A computed minibinder interface on an inducible metalloproteinase inhibitor-like protein from Ostrinia

The surface considered here belongs to an inducible metalloproteinase inhibitor protein-like from Ostrinia, a cysteine-rich chain that may be shown only in part. The binder covers a patch built mostly from loops, where serines, prolines and cysteines lie beside a few exposed apolar side chains. Both the structures and the binding outcomes described below are computed from modelled complexes; none has been measured.

Target sequence: MAVQFKFLVVLVLVFYANSASCDESPCPDGETLSSCAPVGCDAEYCPLSEYAPQTCPESIECLPGCVCGFNRHRDRITDECILTADCPPFPCEGPNENYDACPPVCPGETCTDFLNNSTCPKYHIGIVVPCKPACRCDKGYNRDPTGICVNSAECTL

Starting binder sequence: GDPDTPYKVRVERYNEDYYIVRIYDKENGNEVAAKKIKKDDIDELREFLKKYGYDDRDVDALIYYAQ

In silico complex, binder last:
Amino acid sequence: MAVQFKFLVVLVLVFYANSASCDESPCPDGETLSSCAPVGCDAEYCPLSEYAPQTCPESIECLPGCVCGFNRHRDRITDECILTADCPPFPCEGPNENYDACPPVCPGETCTDFLNNSTCPKYHIGIVVPCKPACRCDKGYNRDPTGICVNSAECTL
Amino acid sequence: GDPDTPYKVRVERYNEDYYIVRIYDKENGNEVAAKKIKKDDIDELREFLKKYGYDDRDVDALIYYAQ
Repeated sequence: MAVQFKFLVVLVLVFYANSASCDESPCPDGETLSSCAPVGCDAEYCPLSEYAPQTCPESIECLPGCVCGFNRHRDRITDECILTADCPPFPCEGPNENYDACPPVCPGETCTDFLNNSTCPKYHIGIVVPCKPACRCDKGYNRDPTGICVNSAECTL
Repeated sequence: GDPDTPYKVRVERYNEDYYIVRIYDKENGNEVAAKKIKKDDIDELREFLKKYGYDDRDVDALIYYAQ
């Protein structure tokens, strides 16, 4: 009788302790609190295409809320912030290009960038460049002035 | 080379017309400030980032990489 009562009280306390210790943050894992959450913004979700319009309304005020952490987007099915690299890839419609979850922003991939050996802007420590999924020209290809990936040997100024 | 700051900064596209600029405490990773700024209002972006020790070269780089 006394042993079972003490065992039951211990089990209840352990259960409450687990519940009480489950979240010291106002945001779920993978999210951080922000004073300017992109509420109603499609841009927080895994992108459906490279060129889909951003659907964040211009007039939305900054509202506090949880935002996805660095290099995360919301899964469209679960609403959870997942790694951007784990987003479903969208199809690339042009020739000689494929989906890249985190392509380099610089150097650019145009024929002009290739022929001019374009350089990248310098920035000091503490600037964070997030991944932006895109269709990227295959190795050995560059974008011509119409946006089509052509063999790099065919690039002209 | 540039002076170390106590911050991290991230500039993101909000939509076709706006950036969101986020400033984080380098040590704890918490957001210190965030602001929605029109892409064509470079003076507002410059003045906001200047409060946190970022110069014109940093502003130019942030705009380039926020594409």

Three regions of this 67-residue binder meet the target. Its first strand runs along G126 to P130 of the target, where binder V9 pairs backbone to backbone with G126 and V128. Its second and third strands, with the loop between them, face S34 to P38 and the stretch from C56 to C62. Its last helix lays A61, L62, Y64 and Y65 against V105, C106, P121, Y123 and I127. Each step below replaces residues in the parent, the best-ranked design up to that point.

The first step makes E31D/D58N, and this variant probably binds the target about as well as the parent, which is retained. In the parent, E31 hydrogen-bonds to target S34 and S35, while D58 bonds to H124 and packs against it and I127. D31 keeps only packing on S34, and N58 only packing on I127. The shorter acid may reach less far, yet the lost bonds bring no predicted penalty.

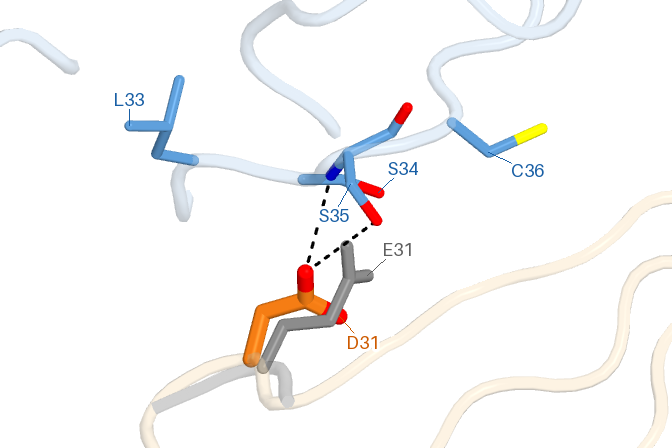
E31D in the binder, with the old side chain gray, the new one orange and target residues L33, S34, S35 and C36 blue. In every panel, a dashed line is a polar contact in that particular model; the text counts only contacts that most of the models share.

If D2E/Y7R/Y64A is engineered into the same parent, the target is expected to find it an unchanged partner, and the parent stays. D2 loses its packing on H124, R7 touches the target as lightly as Y7 did, and A64 no longer reaches C106 and P121. Alanine is probably too small to fill the tyrosine's place. New contacts from K8 to F70 and from R10 to R72 and H73 may offset this.

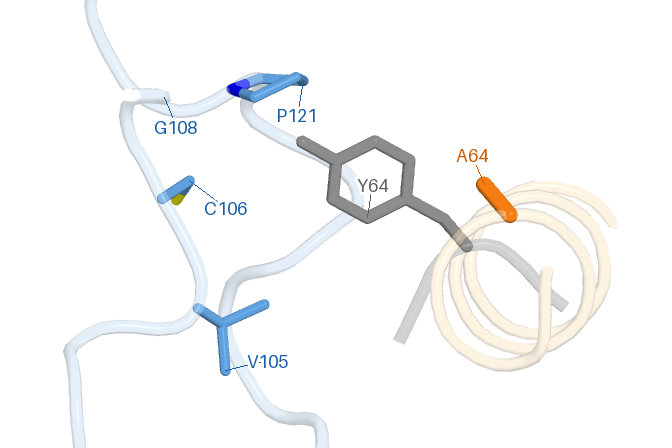
Y64A in the binder, near target residues V105, C106, G108 and P121.

As a result of E31R/L62E, predicted affinity toward the target is lost, and by a large margin; the parent is kept. E31 had bonded to S34 and S35, and L62 had packed on I127. The model places neither new side chain with confidence, so their contacts cannot be read. A plausible reason is that E62 sets a charge where an apolar side chain had met I127, though the two replacements are not separated.

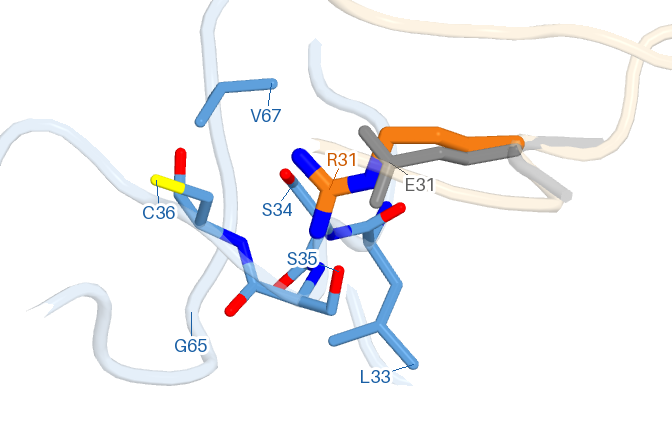
E31R laid onto the earlier design's pose, with target residues L33, S34, S35, C36, G65 and V67.

Provided E16W/Q67D is present, the binder's hold on the target is predicted to stay as it was, and the parent does not change. E16 only grazes Q54, and W16 finds no lasting contact at all. Q67, at the chain end, loses a backbone hydrogen bond to K132, leaving D67 in light touch with it. E16 probably sits too far out for its side chain to matter much.

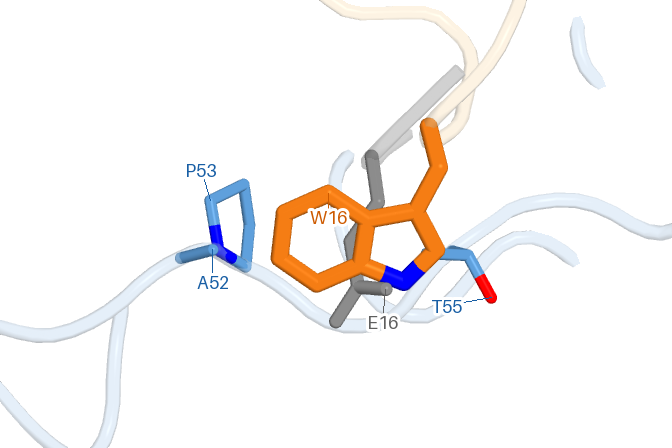
E16W in the binder, near target residues A52, P53 and T55.

The D2N/K8S/E31H variant probably binds the target worse, so the parent remains. It gives up two charged residues on the first strand and its approach, D2 beside H124 and K8 beside V128, as well as the acid that bonds to S34 and S35. None of the three new side chains is placed confidently. Serine is much shorter than lysine and may cover V128 less well, but the loss cannot be assigned to one position.

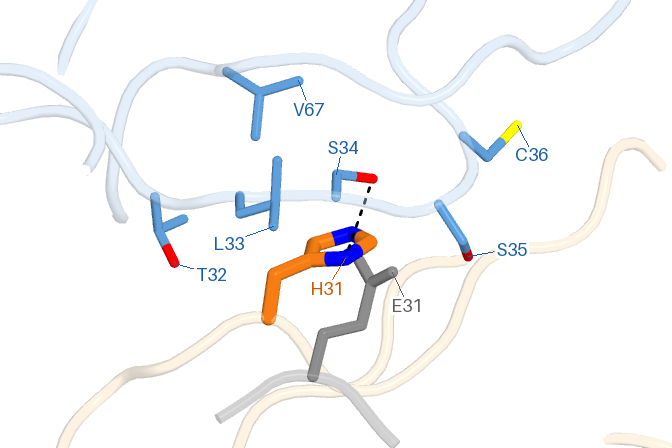
E31H in the binder, near target residues T32, L33, S34, S35, C36 and V67.

If R10P/R57P is engineered into this binder, the target will, by prediction, find it an unchanged partner, and the parent stands. R10 packs on F70 and P130; P10 keeps F70 and exchanges P130 for V128. At position 57, either residue only brushes K122. An apolar ring can plausibly rest on F70 as the arginine chain did, which fits the even result.

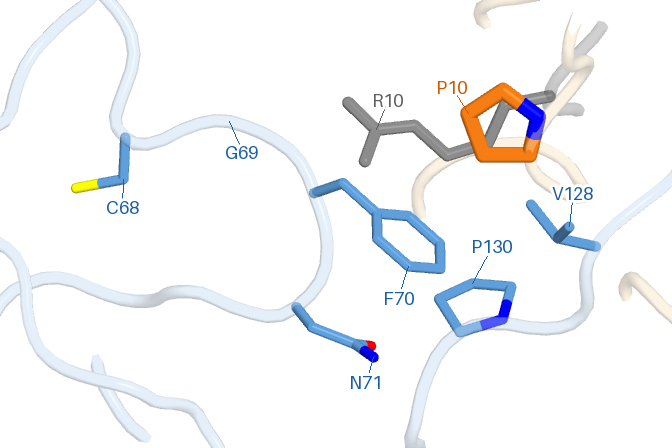
R10P in the binder, near target residues C68, G69, F70, N71, V128 and P130.

As a result of Y18I/R22H, affinity is predicted to be gained, and this variant becomes the new parent. Y18 has no lasting contact, whereas I18 lightly touches E58, S59 and I60. R22 bonds to S34 and to the backbone of C36; H22 keeps only the bond to S34. Isoleucine's apolar side chain may suit I60 better, while R13 gains a bond to the backbone of P130. Which replacement brings the gain is not resolved.

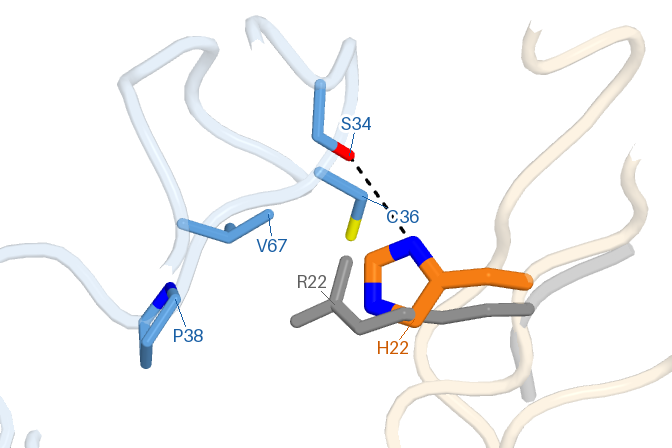
R22H in the binder, near target residues S34, C36, P38 and V67.

Provided R10L/K36L is present in the new parent, the binder's hold on the target is expected to loosen, so the variant is set aside. R10 had packed on F70; L10 turns to V128 and P130. K36 had packed on C36, I60 and C62 and bonded to the backbone of S59 and E61; L36 keeps the packing but, lacking a polar end, loses the bonds. That loss may contribute, as may the vanished bond from R13 to P130.

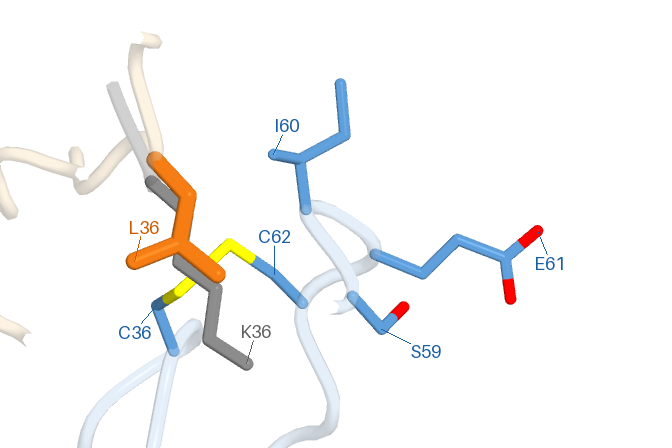
K36L in the binder, near target residues C36, S59, I60, E61 and C62.

The R57E/L62A variant probably binds the target better and becomes the parent. R57 barely touches K122 and H124, and E57 touches nothing steadily. L62 only grazes I127 in this parent, while the smaller A62 packs on it. Removing a positive charge from the neighbourhood of K122 may also help, but the two replacements arrive together and their shares are unknown.

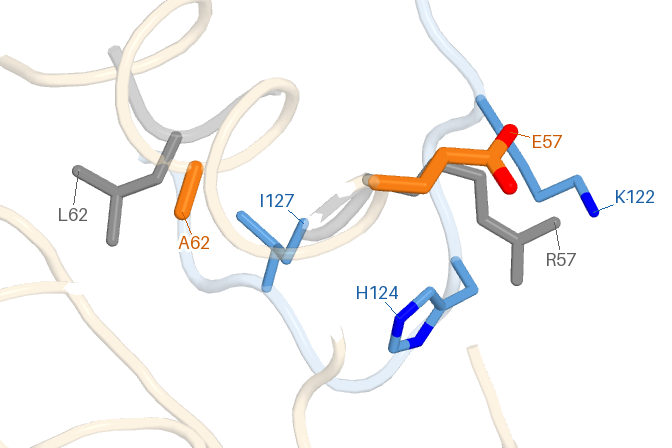
R57E and L62A in the binder, near target residues K122, H124 and I127.

If K8E/A34V is engineered into this parent, the target is predicted to find it a much looser partner, and the parent is kept. E8 still packs on V128 but leaves G126, and V34 packs on S35 as well as C36. The listed contacts alone do not explain so large a loss. Valine is bulkier than alanine and may crowd the strand where it meets C36.

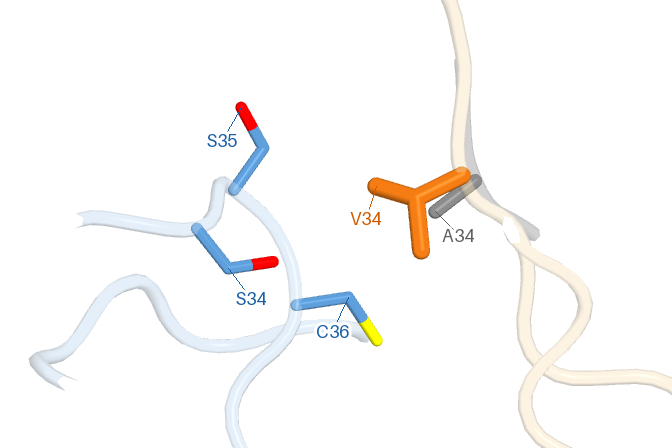
A34V in the binder, near target residues S34, S35 and C36.

As a result of K36F/A62L, affinity toward the target is, by prediction, largely lost, and the parent stays. F36 packs on C36, I60, E61 and C62 but has no polar end to replace the lysine's bonds to the backbone of S59 and E61. L62 packs on I127, just as A62 does. The larger side chains may fit less easily, though the contacts do not show which one is responsible.

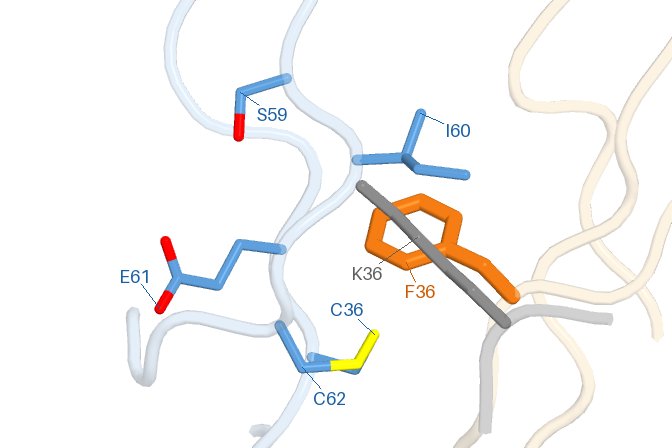
K36F in the binder, near target residues C36, S59, I60, E61 and C62.

Provided E12R/Y54H is present, the binder's hold on the target should, by prediction, neither tighten nor loosen, and the parent is unchanged. E12 grazes P38, and R12 packs on it. Y54 packs on H124, and H54 finds no steady contact. The longer arginine may make up for the smaller ring at position 54.

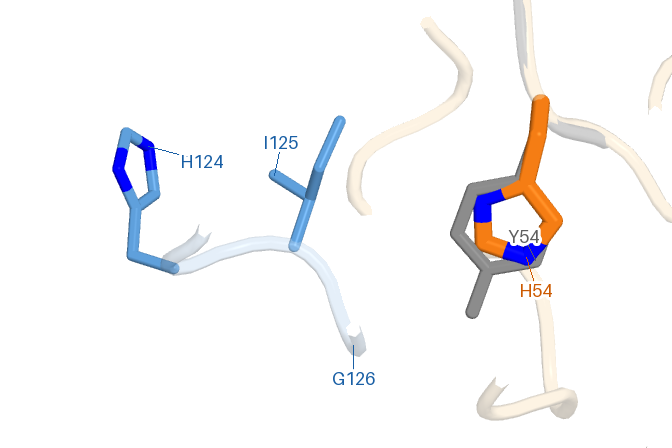
Y54H in the binder, near target residues H124, I125 and G126.

The R10M/Y64E variant probably binds the target worse, and the parent is retained. M10 packs on both F70 and P130, where R10 had only P130. Y64, however, had packed on V105, C106 and P121, and E64 merely brushes P121. A charged side chain suits this largely apolar patch poorly, which is a likely reason for the loss, though R10M is not tested alone.

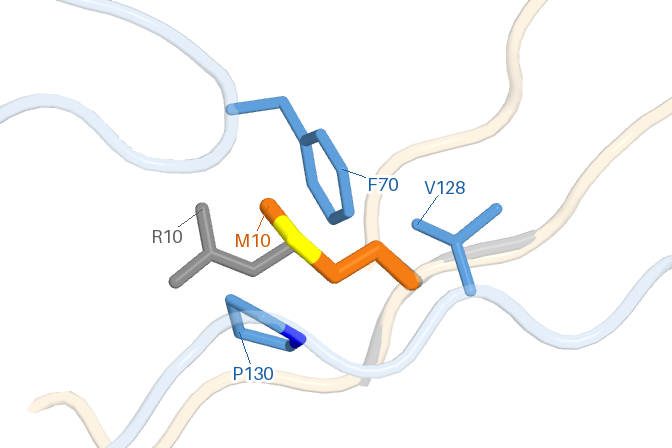
R10M in the binder, near target residues F70, V128 and P130.

If V9Q/A62Y is engineered into the parent, the target is expected to find it a far looser partner, so the parent holds its place. Q9 keeps the backbone pairing with G126 and V128 and still packs on I127. A62 had packed on I127, but Y62 has no steady contact. Tyrosine is probably too large for the place alanine fills, although the polar Q9 may also cost something.

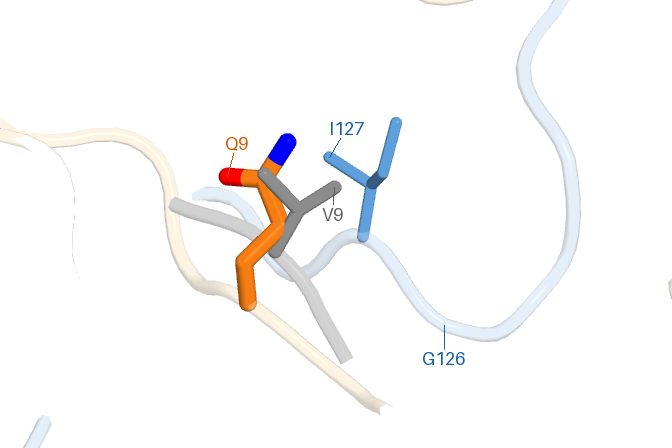
V9Q in the binder, near target residues G126 and I127.

As a result of K8Y/Y65L, affinity toward the target is probably lost, and the parent remains. Y8 keeps G126 but gives up V128. Y65 had packed on V105, C106, P121, Y123 and V129 and bonded to the backbone of P121; L65 keeps only V105 and V129. Leucine has neither the ring nor the hydroxyl of tyrosine, which may account for much of the change.

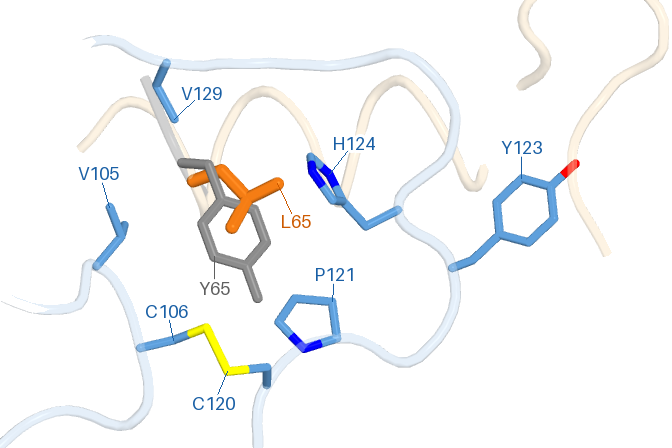
Y65L in the binder, near target residues V105, C106, C120, P121, Y123, H124 and V129.

Provided V9L/K36M/Q67Y is present, the binder's hold on the target is predicted to loosen, and the parent is kept. L9 retains the backbone pairing but packs on I125 instead of I127. M36 keeps C36, I60 and C62 without the lysine's bonds to S59 and E61. Y67 gains packing on P130 and C131 and a bond to H73, yet leaves V105. The contacts do not single out a cause.

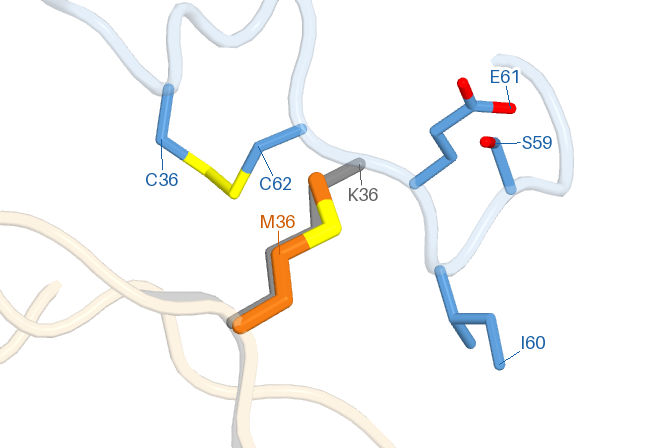
K36M in the binder, near target residues C36, S59, I60, E61 and C62.

The I18H/K36L/Y64F variant probably binds the target better and is carried forward. H18 still packs on I60. L36 keeps C36, I60 and C62 while losing the bonds to S59 and E61, and F64 keeps C106 and P121 but not V105. Dropping a charge at position 36 and a hydroxyl at 64 may suit these apolar contacts, but the gain belongs to the three together.

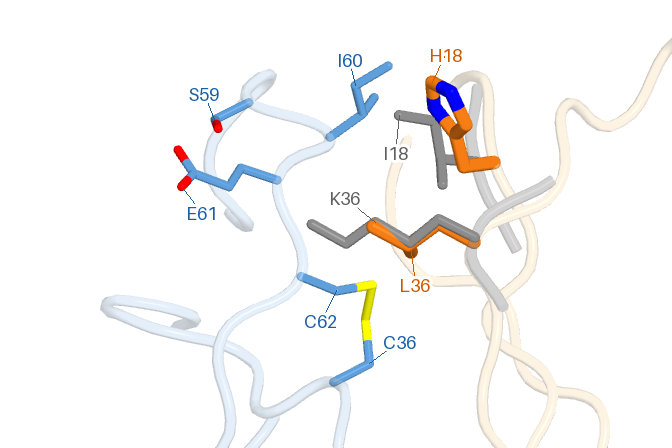
K36L and I18H in the binder, near target residues C36, S59, I60, E61 and C62.

This last variant is the best of the series, and it is predicted to bind far better than the starting design. It carries Y18H, R22H, K36L, R57E, L62A and Y64F.

Final binder sequence: GDPDTPYKVRVERYNEDHYIVHIYDKENGNEVAAKLIKKDDIDELREFLKKYGYDDEDVDAAIFYAQ

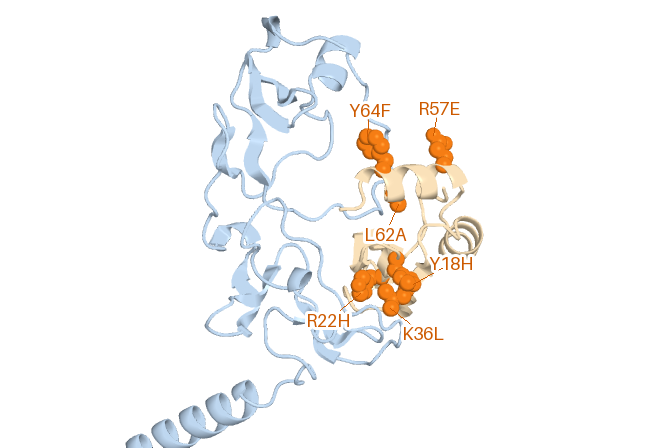
The whole final complex, with the target pale blue, the binder pale orange and the side chains that differ from the start shown as orange spheres.

Taken together, the predictions favor a binder whose first strand pairs with G126 and V128 of the target through V9, with K8 beside it; every variant that replaces either residue ranks lower, always in company with other replacements. Position 62, facing I127, appears to want a small apolar side chain: alanine appears in a gain, while glutamate, leucine and tyrosine all appear in large losses. Near C106 and P121, an aromatic residue at 64 is favored and a charge is best avoided, though alanine was tolerated once. Y65 is best left as tyrosine. At position 31, an acid suits S34 and S35, and arginine or histidine is a risk. Position 36 is less settled, since leucine there accompanies both a loss and a gain, but phenylalanine and methionine appear only in losses. Positions 12, 16 and 54 seem more forgiving in the few variants tried. Because most replacements were made in combination, these preferences are best taken as starting points for single-residue tests.